# Fitting a nanobody to the loops of enoyl-CoA hydratase

An isoleucine in a loop of the target, an enoyl-CoA hydratase from Bacillota, is the landmark of this site: all three CDRs of the starting nanobody reach it. The structures and binding effects here are computed, so experiments might show something different.

Target sequence: MIKQISYDDIRVGDSAIMNKRISVKDVESFAEILNDKDSFHVDEEVARKSIFGKRVCHGMHIASYISEVTGKELPGFGTIYLNQTLNFKTPVYLNSNITIEVKVLEKLPRRKLRMLTVIKDEDENLVLDGEAIVKVSK

Starting nanobody: QVQLQESGGGLVQAGGSLRLSCAASGTDLRSYPTGWYRQAPGKEREFVATIFPNGGTNYADSVKGRFTISRDNAKNTVYLQMNSLKPEDTAVYYCAVSENDLYYPAYWGQGTQVTVSS

That isoleucine is target Ile51. Numbering is sequential along each chain and follows no antibody scheme. Each round edits the template, meaning the best design so far.

## Round 1: Positions 35 and 102

The binder edits are glycine 35 to histidine in CDR1 and leucine 102 to phenylalanine in CDR3. Gly35 grazes target Ile51, while Leu102 has no lasting partner. Against the starting template, the pair likely loses on binding and is dropped.

The variant cannot be placed reliably on the target. Histidine may crowd Ile51, but neither edit can be singled out.

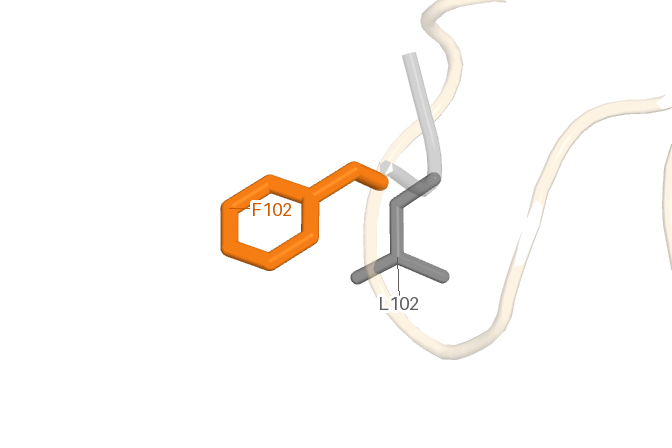
Leucine 102 to phenylalanine, overlaid on the earlier pose, with the old side chain gray, the new one orange and no target residue (blue in other close-ups) near enough to draw. Dashes in these pictures mark polar contacts in a single prediction; the discussion ignores those that don't recur across predictions.

## Round 2: Positions 33 and 54

This round changes proline 33 to alanine in CDR1 and asparagine 54 to serine in CDR2. Pro33 rests against target Ile51, and Asn54 touches and hydrogen-bonds to target Thr90. Predicted affinity is higher than the template's, so both edits carry forward.

Ala33 still meets Ile51. Ser54 keeps the Thr90 bond and adds contact with target Lys89. A shorter polar side chain may let CDR2 settle closer, although the alanine could also contribute.

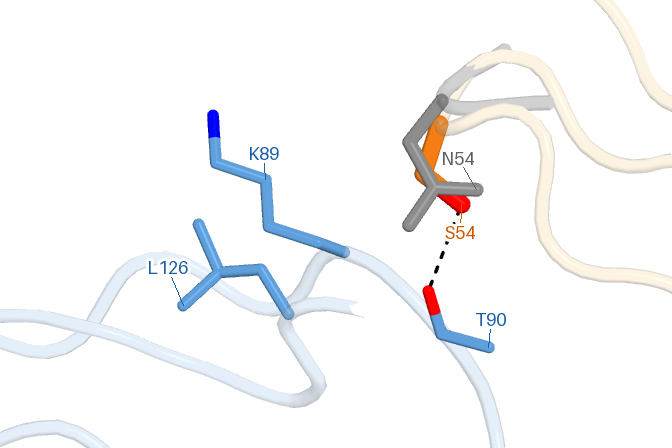
Asparagine 54 to serine, beside target Lys89, Thr90 and Leu126.

## Round 3: Positions 50 and 103

Next come threonine 50 to isoleucine in CDR2 and tyrosine 103 to histidine in CDR3. Thr50 touches target Ile51 and hydrogen-bonds to its backbone. Tyr103 lies against target Phe40 and Phe52 and shares a backbone hydrogen bond with Ile51. Here's what the pair does to this binder: it raises predicted affinity greatly, giving a new template.

Ile50 gives up the hydrogen bond but stays against Ile51, and His103 keeps the tyrosine's contacts. Binder Tyr37 switches its bond from the backbone of target Ser50 to that of Ile51, while binder Phe47 gains target Lys54 and binder Phe52 gains target Thr90. Matching one hydrophobic isoleucine with another plausibly improves the seating, but the credit belongs to both edits together.

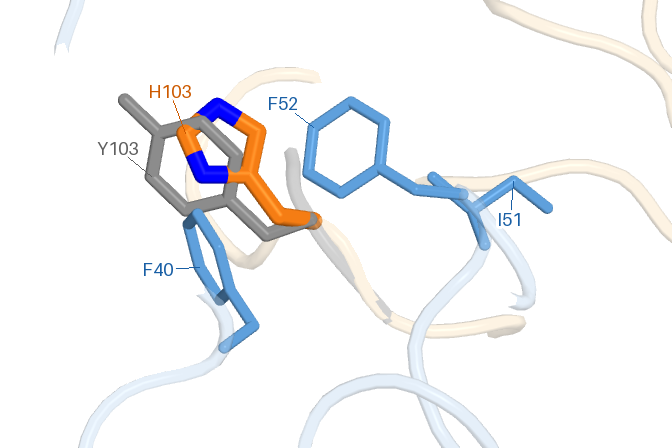
Tyrosine 103 to histidine, with target Phe40, Ile51 and Phe52.

## Round 4: Position 50

The edit is isoleucine 50 to phenylalanine, where the binder leans on target Ile51. It is expected to weaken binding severely, so Ile50 stays.

No dependable binding arrangement emerges. Both residues are hydrophobic, which suggests that the large, rigid ring is the wrong shape for the space.

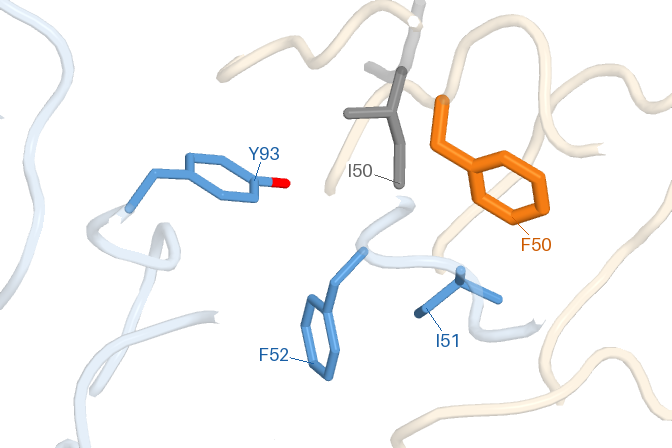
Isoleucine 50 to phenylalanine, near target Ile51, Phe52 and Tyr93.

## Round 5: Positions 52 and 58

CDR2 receives phenylalanine 52 to arginine and asparagine 58 to leucine. Binder Phe52 contacts target Phe52, Thr90, Pro91 and Tyr93, while Asn58 hydrogen-bonds to target Lys54 and touches Tyr93. If the binder takes on both, its engagement will likely be badly impaired. The template stands.

The variant's placement is uncertain. Putting a charge against a largely nonpolar patch could be costly, and leucine cannot make asparagine's side-chain hydrogen bond.

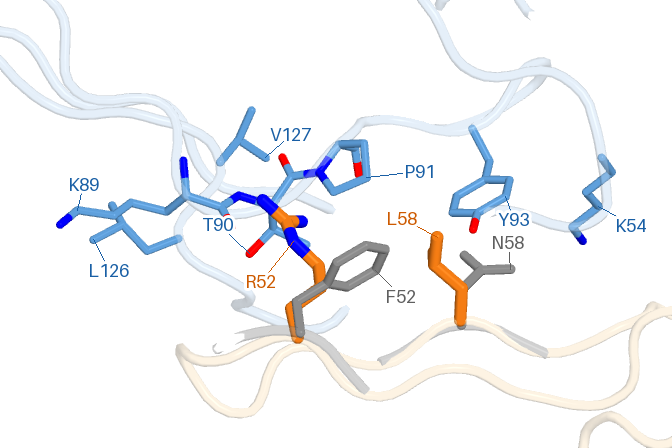
Phenylalanine 52 to arginine and asparagine 58 to leucine, overlaid on the earlier pose near target Lys54, Thr90, Pro91 and Tyr93.

## Round 6: Positions 54 and 55

The edits are serine 54 to glycine and glycine 55 to serine, both in CDR2. Ser54 hydrogen-bonds to target Thr90 and the Lys89 backbone, whereas Gly55 has no regular contact. Carrying these, the binder forms a predicted interaction weaker than the template's, and neither is kept.

The binder shifts. Gly54 bonds through its backbone to target Lys89, Thr90 and Leu126, and Ser55 skims target Thr90 and Asn125, but framework Glu44 loses its salt bridge to target Arg48 and binder Tyr37 its bond to Ile51. The local gains seem to come at the expense of anchors elsewhere.

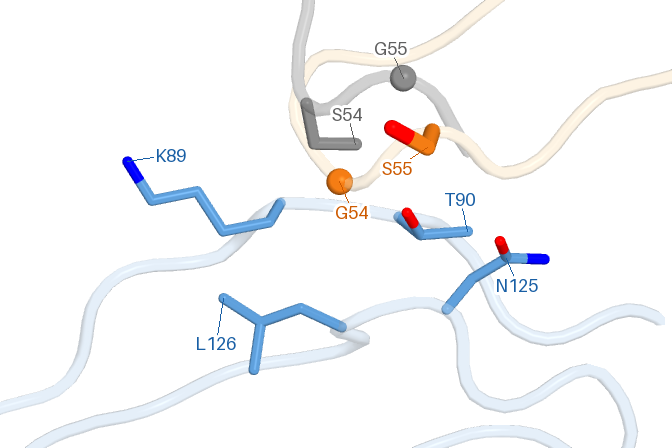
Serine 54 to glycine and glycine 55 to serine, with target Lys89, Thr90, Asn125 and Leu126.

## Round 7: Position 52

The edit is phenylalanine 52 to leucine, replacing the binder ring that spans target Phe52, Thr90, Pro91 and Tyr93. Against the template, it likely loses on binding by a wide margin and is discarded.

Leu52 reaches only Thr90 and Pro91, although binder Ile50 picks up target Phe52. Hydrophobicity alone appears insufficient, probably because it takes a broad ring to bridge the two target loops.

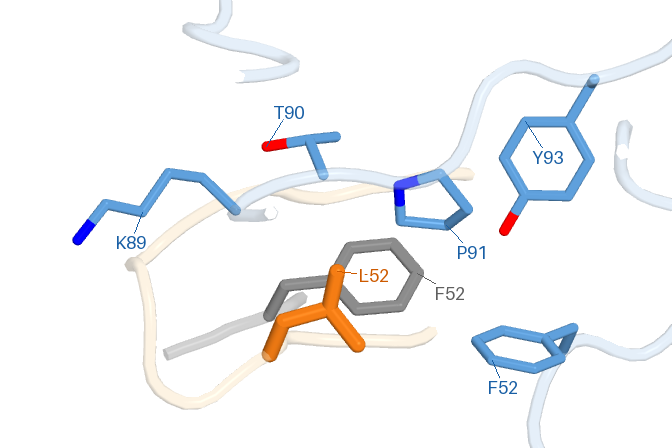
Phenylalanine 52 to leucine, facing target Phe52, Lys89, Thr90, Pro91 and Tyr93.

## Round 8: Position 58

Changing asparagine 58 to glycine removes a CDR2 side chain that bonds to target Lys54 and rests on target Tyr93. Modelled affinity comes out higher, and this becomes the template.

Gly58 only brushes Tyr93, and binder Phe52 loses its contact with that ring. The contacts do not explain the gain. Relief of backbone strain or of the cost of burying a polar group is possible.

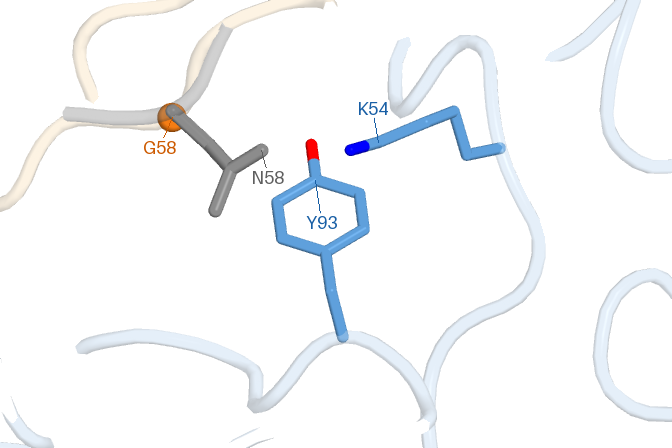
Asparagine 58 to glycine, beside target Lys54 and Tyr93.

## Round 9: Position 50

The binder edit isoleucine 50 to leucine moves the branch point of a side chain touching target Ile51. Here's what that does: it lowers predicted affinity, so the template keeps isoleucine.

Leu50 touches both Ile51 and target Phe52, so an additional partner is no guarantee of improvement. As the two residues are isomers, the likely difference is shape, with branching next to the backbone fitting better.

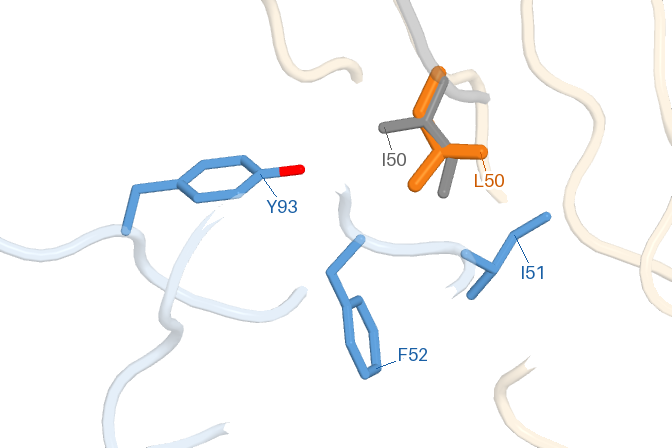
Isoleucine 50 to leucine, with target Ile51, Phe52 and Tyr93.

## Round 10: Position 56

Here the edit is glycine 56 to serine, at a CDR2 position in faint contact with target Thr90 and Asn125. It is expected to weaken binding sharply and is not retained.

Ser56 hydrogen-bonds to target Asp121 and Asn125. However, binder Ser54 lets go of target Lys89, and binder Thr57 loses its backbone bond to Asn125. Even a small side chain may push this turn out of place, or the turn may need glycine's backbone freedom.

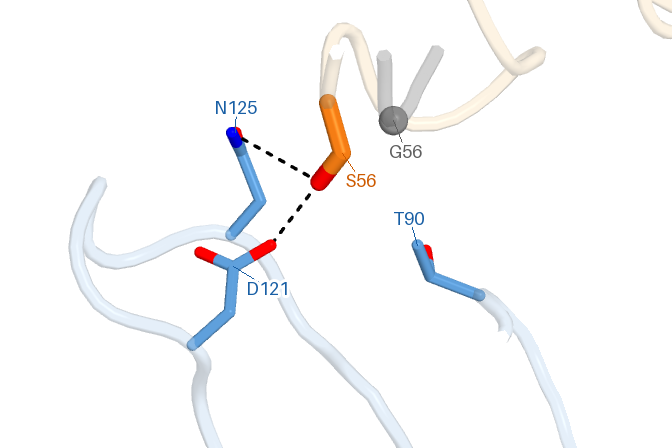
Glycine 56 to serine, near target Thr90, Asp121 and Asn125.

## Round 11: Positions 50 and 52

This round combines isoleucine 50 to leucine with phenylalanine 52 to tyrosine. Binder Ile50 meets target Ile51, and binder Phe52 covers target Phe52, Thr90 and Pro91. With both edits, engagement will likely be impaired, so the template is unchanged.

Tyr52 preserves the ring's contacts, and Leu50 again adds target Phe52. Leucine alone is already unfavorable, so we learn only that tyrosine does not rescue it.

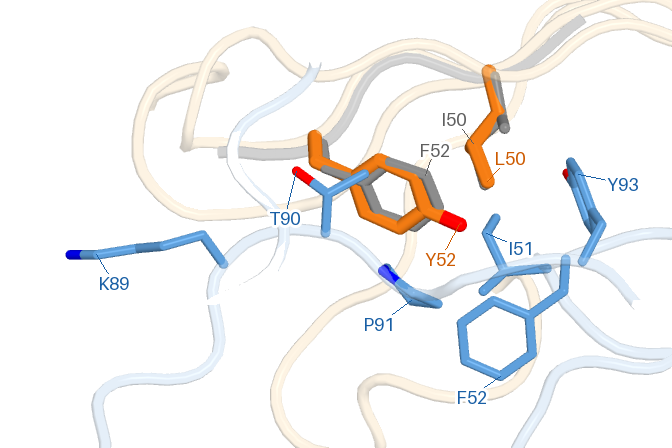
Phenylalanine 52 to tyrosine and isoleucine 50 to leucine, against target Ile51, Phe52, Thr90 and Pro91.

## Round 12: Positions 56 and 103

The binder edits are glycine 56 to glutamine and histidine 103 to methionine. Gly56 skims target Thr90 and Asn125, while His103 sits against target Phe40 and Phe52 and bonds backbone to backbone with Ile51. Carrying both, the binder forms a far weaker predicted interaction than the template, and the pair is dropped.

There is no trustworthy pose to inspect. Given round 10, glutamine could account for the loss, which leaves methionine's effect unknown.

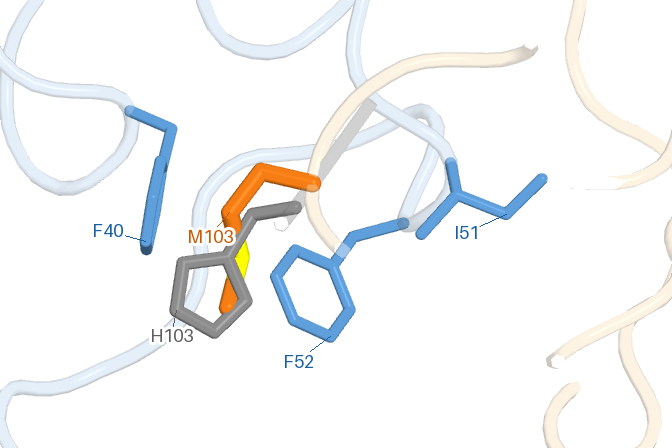
Histidine 103 to methionine, beside target Phe40, Ile51 and Phe52.

## Round 13: Positions 56 and 104

Now glycine 56 to alanine accompanies tyrosine 104 to isoleucine. Binder Gly56 lies at the edge of target Thr90 and Asn125, and Tyr104 in CDR3 rests on target Lys49 and Ser50. Against the template, the pair likely loses heavily on binding and is set aside.

Ala56 presses on Thr90 and Asn125, but binder Phe52 loses Thr90 and binder Ser54 loses target Lys89. Ile104 finds no stable partner. A disturbed CDR2 turn and the missing CDR3 ring may both contribute.

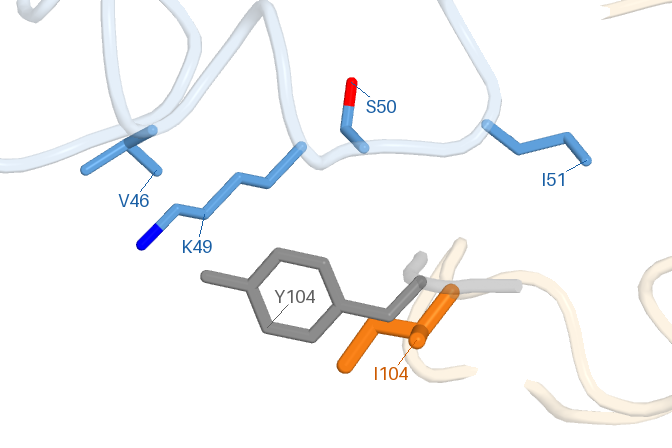
Tyrosine 104 to isoleucine, with target Val46, Lys49, Ser50 and Ile51.

## Round 14: Position 56

The single binder edit is glycine 56 to leucine, at the same light contact with target Thr90 and Asn125. Computed affinity is far lower than the template's, so glycine remains.

The variant has no well-defined position on the target. With polar serine and nonpolar leucine each unfavorable alone, the trouble is probably having a side chain here at all.

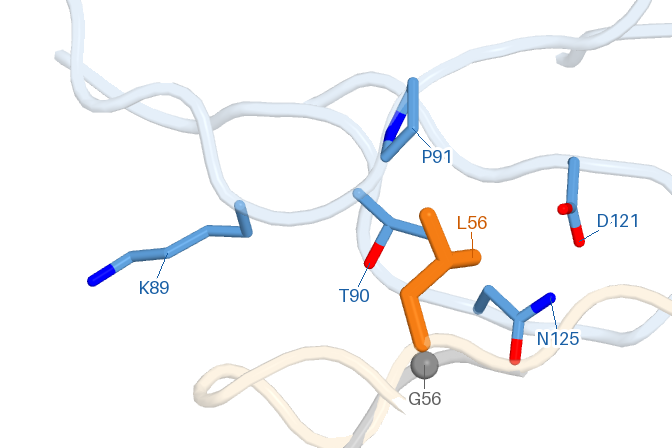
Glycine 56 to leucine, overlaid on the earlier pose near target Lys89, Thr90, Pro91, Asp121 and Asn125.

## Round 15: Positions 97 and 105

CDR3 takes valine 97 to serine and proline 105 to aspartate. Val97 just reaches target Ile51, and Pro105 lies against target Ser50 and Ile51. Here's the modelled effect: affinity falls steeply, and neither edit carries forward.

Neither new residue holds a target contact. Binder Tyr37 gains contact with Ile51, but binder Ser98 loses it, and His103 loses both its backbone bond and its contact with target Phe52. The polar replacements may strip nonpolar cover from Ile51 and loosen a loop that proline stiffens.

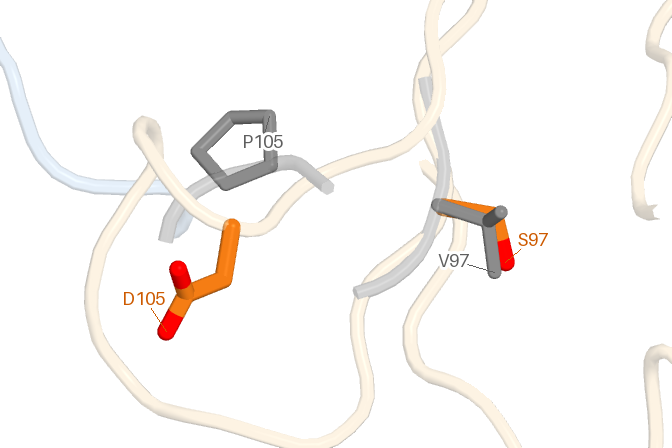
Proline 105 to aspartate and valine 97 to serine, with the old binder overlaid on the new pose and no target residue near enough to draw.

## Round 16: Position 50

The edit is isoleucine 50 to proline, at the CDR2 contact with target Ile51. If the binder takes it on, engagement will likely be impaired, so Ile50 is retained.

Pro50 only grazes target Ile51, Phe52 and Tyr93. Binder Tyr37 touches Ile51 but no longer bonds to it, binder Arg45 loses its bond to target Arg48, and binder Phe52 loses target Thr90. Proline probably underfills the space and may distort the strand.

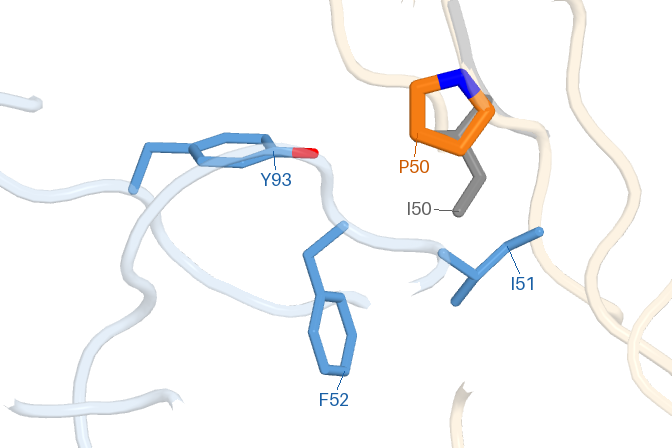
Isoleucine 50 to proline, near target Ile51, Phe52 and Tyr93.

## Round 17: Position 59

This round changes tyrosine 59 to tryptophan, at a CDR2 residue whose backbone hydrogen-bonds to target Lys54. Carrying it, the binder forms a predicted interaction that roughly matches the template's, and the template stays.

Trp59 makes the same bond. A contact made through the backbone presumably cares little which aromatic side chain is attached.

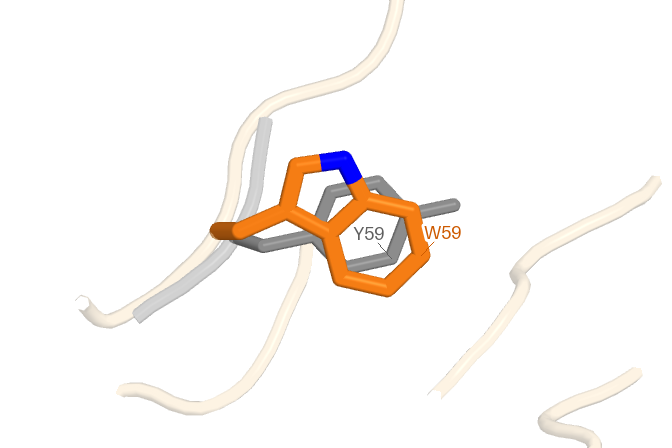
Tyrosine 59 to tryptophan, with no target residue close enough to draw.

## Round 18: Positions 57 and 58

The CDR2 edits are threonine 57 to isoleucine and glycine 58 to tyrosine. Thr57 bonds through its backbone to target Asn125, and Gly58 brushes target Tyr93. Together they are expected to weaken binding, and neither is kept.

Tyr58 settles against Tyr93, while Ile57 hardly reaches Asn125. Binder Glu44 and Tyr104 add contacts with target Arg48 and Val46, respectively, but target Lys54 loses its hydrogen bond to binder Tyr59 and its salt bridge to binder Asp61. The added bulk may lever that stretch away, though either edit could be responsible.

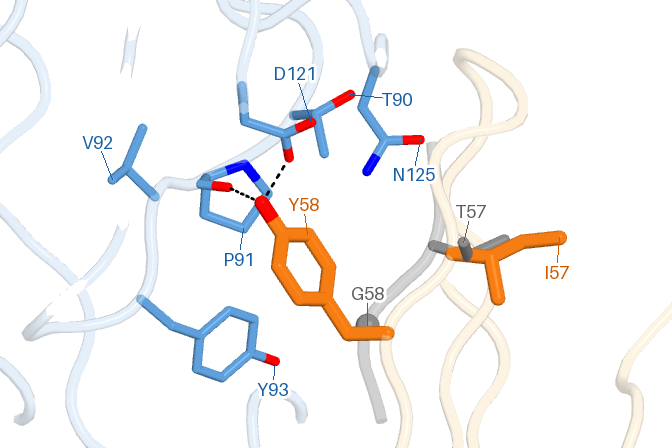
Glycine 58 to tyrosine and threonine 57 to isoleucine, with target Thr90, Pro91, Tyr93, Asp121 and Asn125.

## The best design and what this target wants

The best design is the template from round 8, predicted to bind far better than the start, with a confidently modelled interface. It carries proline 33 to alanine, threonine 50 to isoleucine, asparagine 54 to serine, asparagine 58 to glycine and tyrosine 103 to histidine.

Final nanobody: QVQLQESGGGLVQAGGSLRLSCAASGTDLRSYATGWYRQAPGKEREFVAIIFPSGGTGYADSVKGRFTISRDNAKNTVYLQMNSLKPEDTAVYYCAVSENDLHYPAYWGQGTQVTVSS

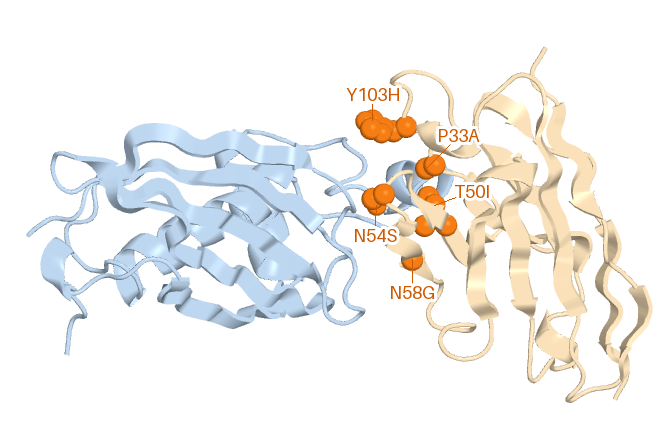
The whole final complex, with the target pale blue, the binder pale orange and side chains that differ from the start as orange spheres.

The predictions favor a close fit around target Ile51, supplied by binder Ala33, Ile50, Ser98 and Pro105, with Tyr37 and His103 bonding to its backbone. At binder position 50, isoleucine is preferred to leucine, proline and especially phenylalanine. In CDR3, the favored design keeps rings at 103 and 104 and proline at 105, although those positions are edited only in pairs.

In CDR2, the predictions favor an aromatic ring at 52 to bridge target Phe52 and Pro91, a small hydrogen-bonding residue at 54 beside target Lys89 and Thr90, and glycine at 56 and 58. Position 59 accepts either tyrosine or tryptophan.

They argue against a side chain at binder position 56, loss of the ring at 52, and polar replacements at 97 and 105 together. Be wary, too, of local gains that cost the framework its salt bridges, from Glu44 to target Arg48 and from Asp61 to target Lys54: in these models, new contacts tend not to pay when they displace established ones.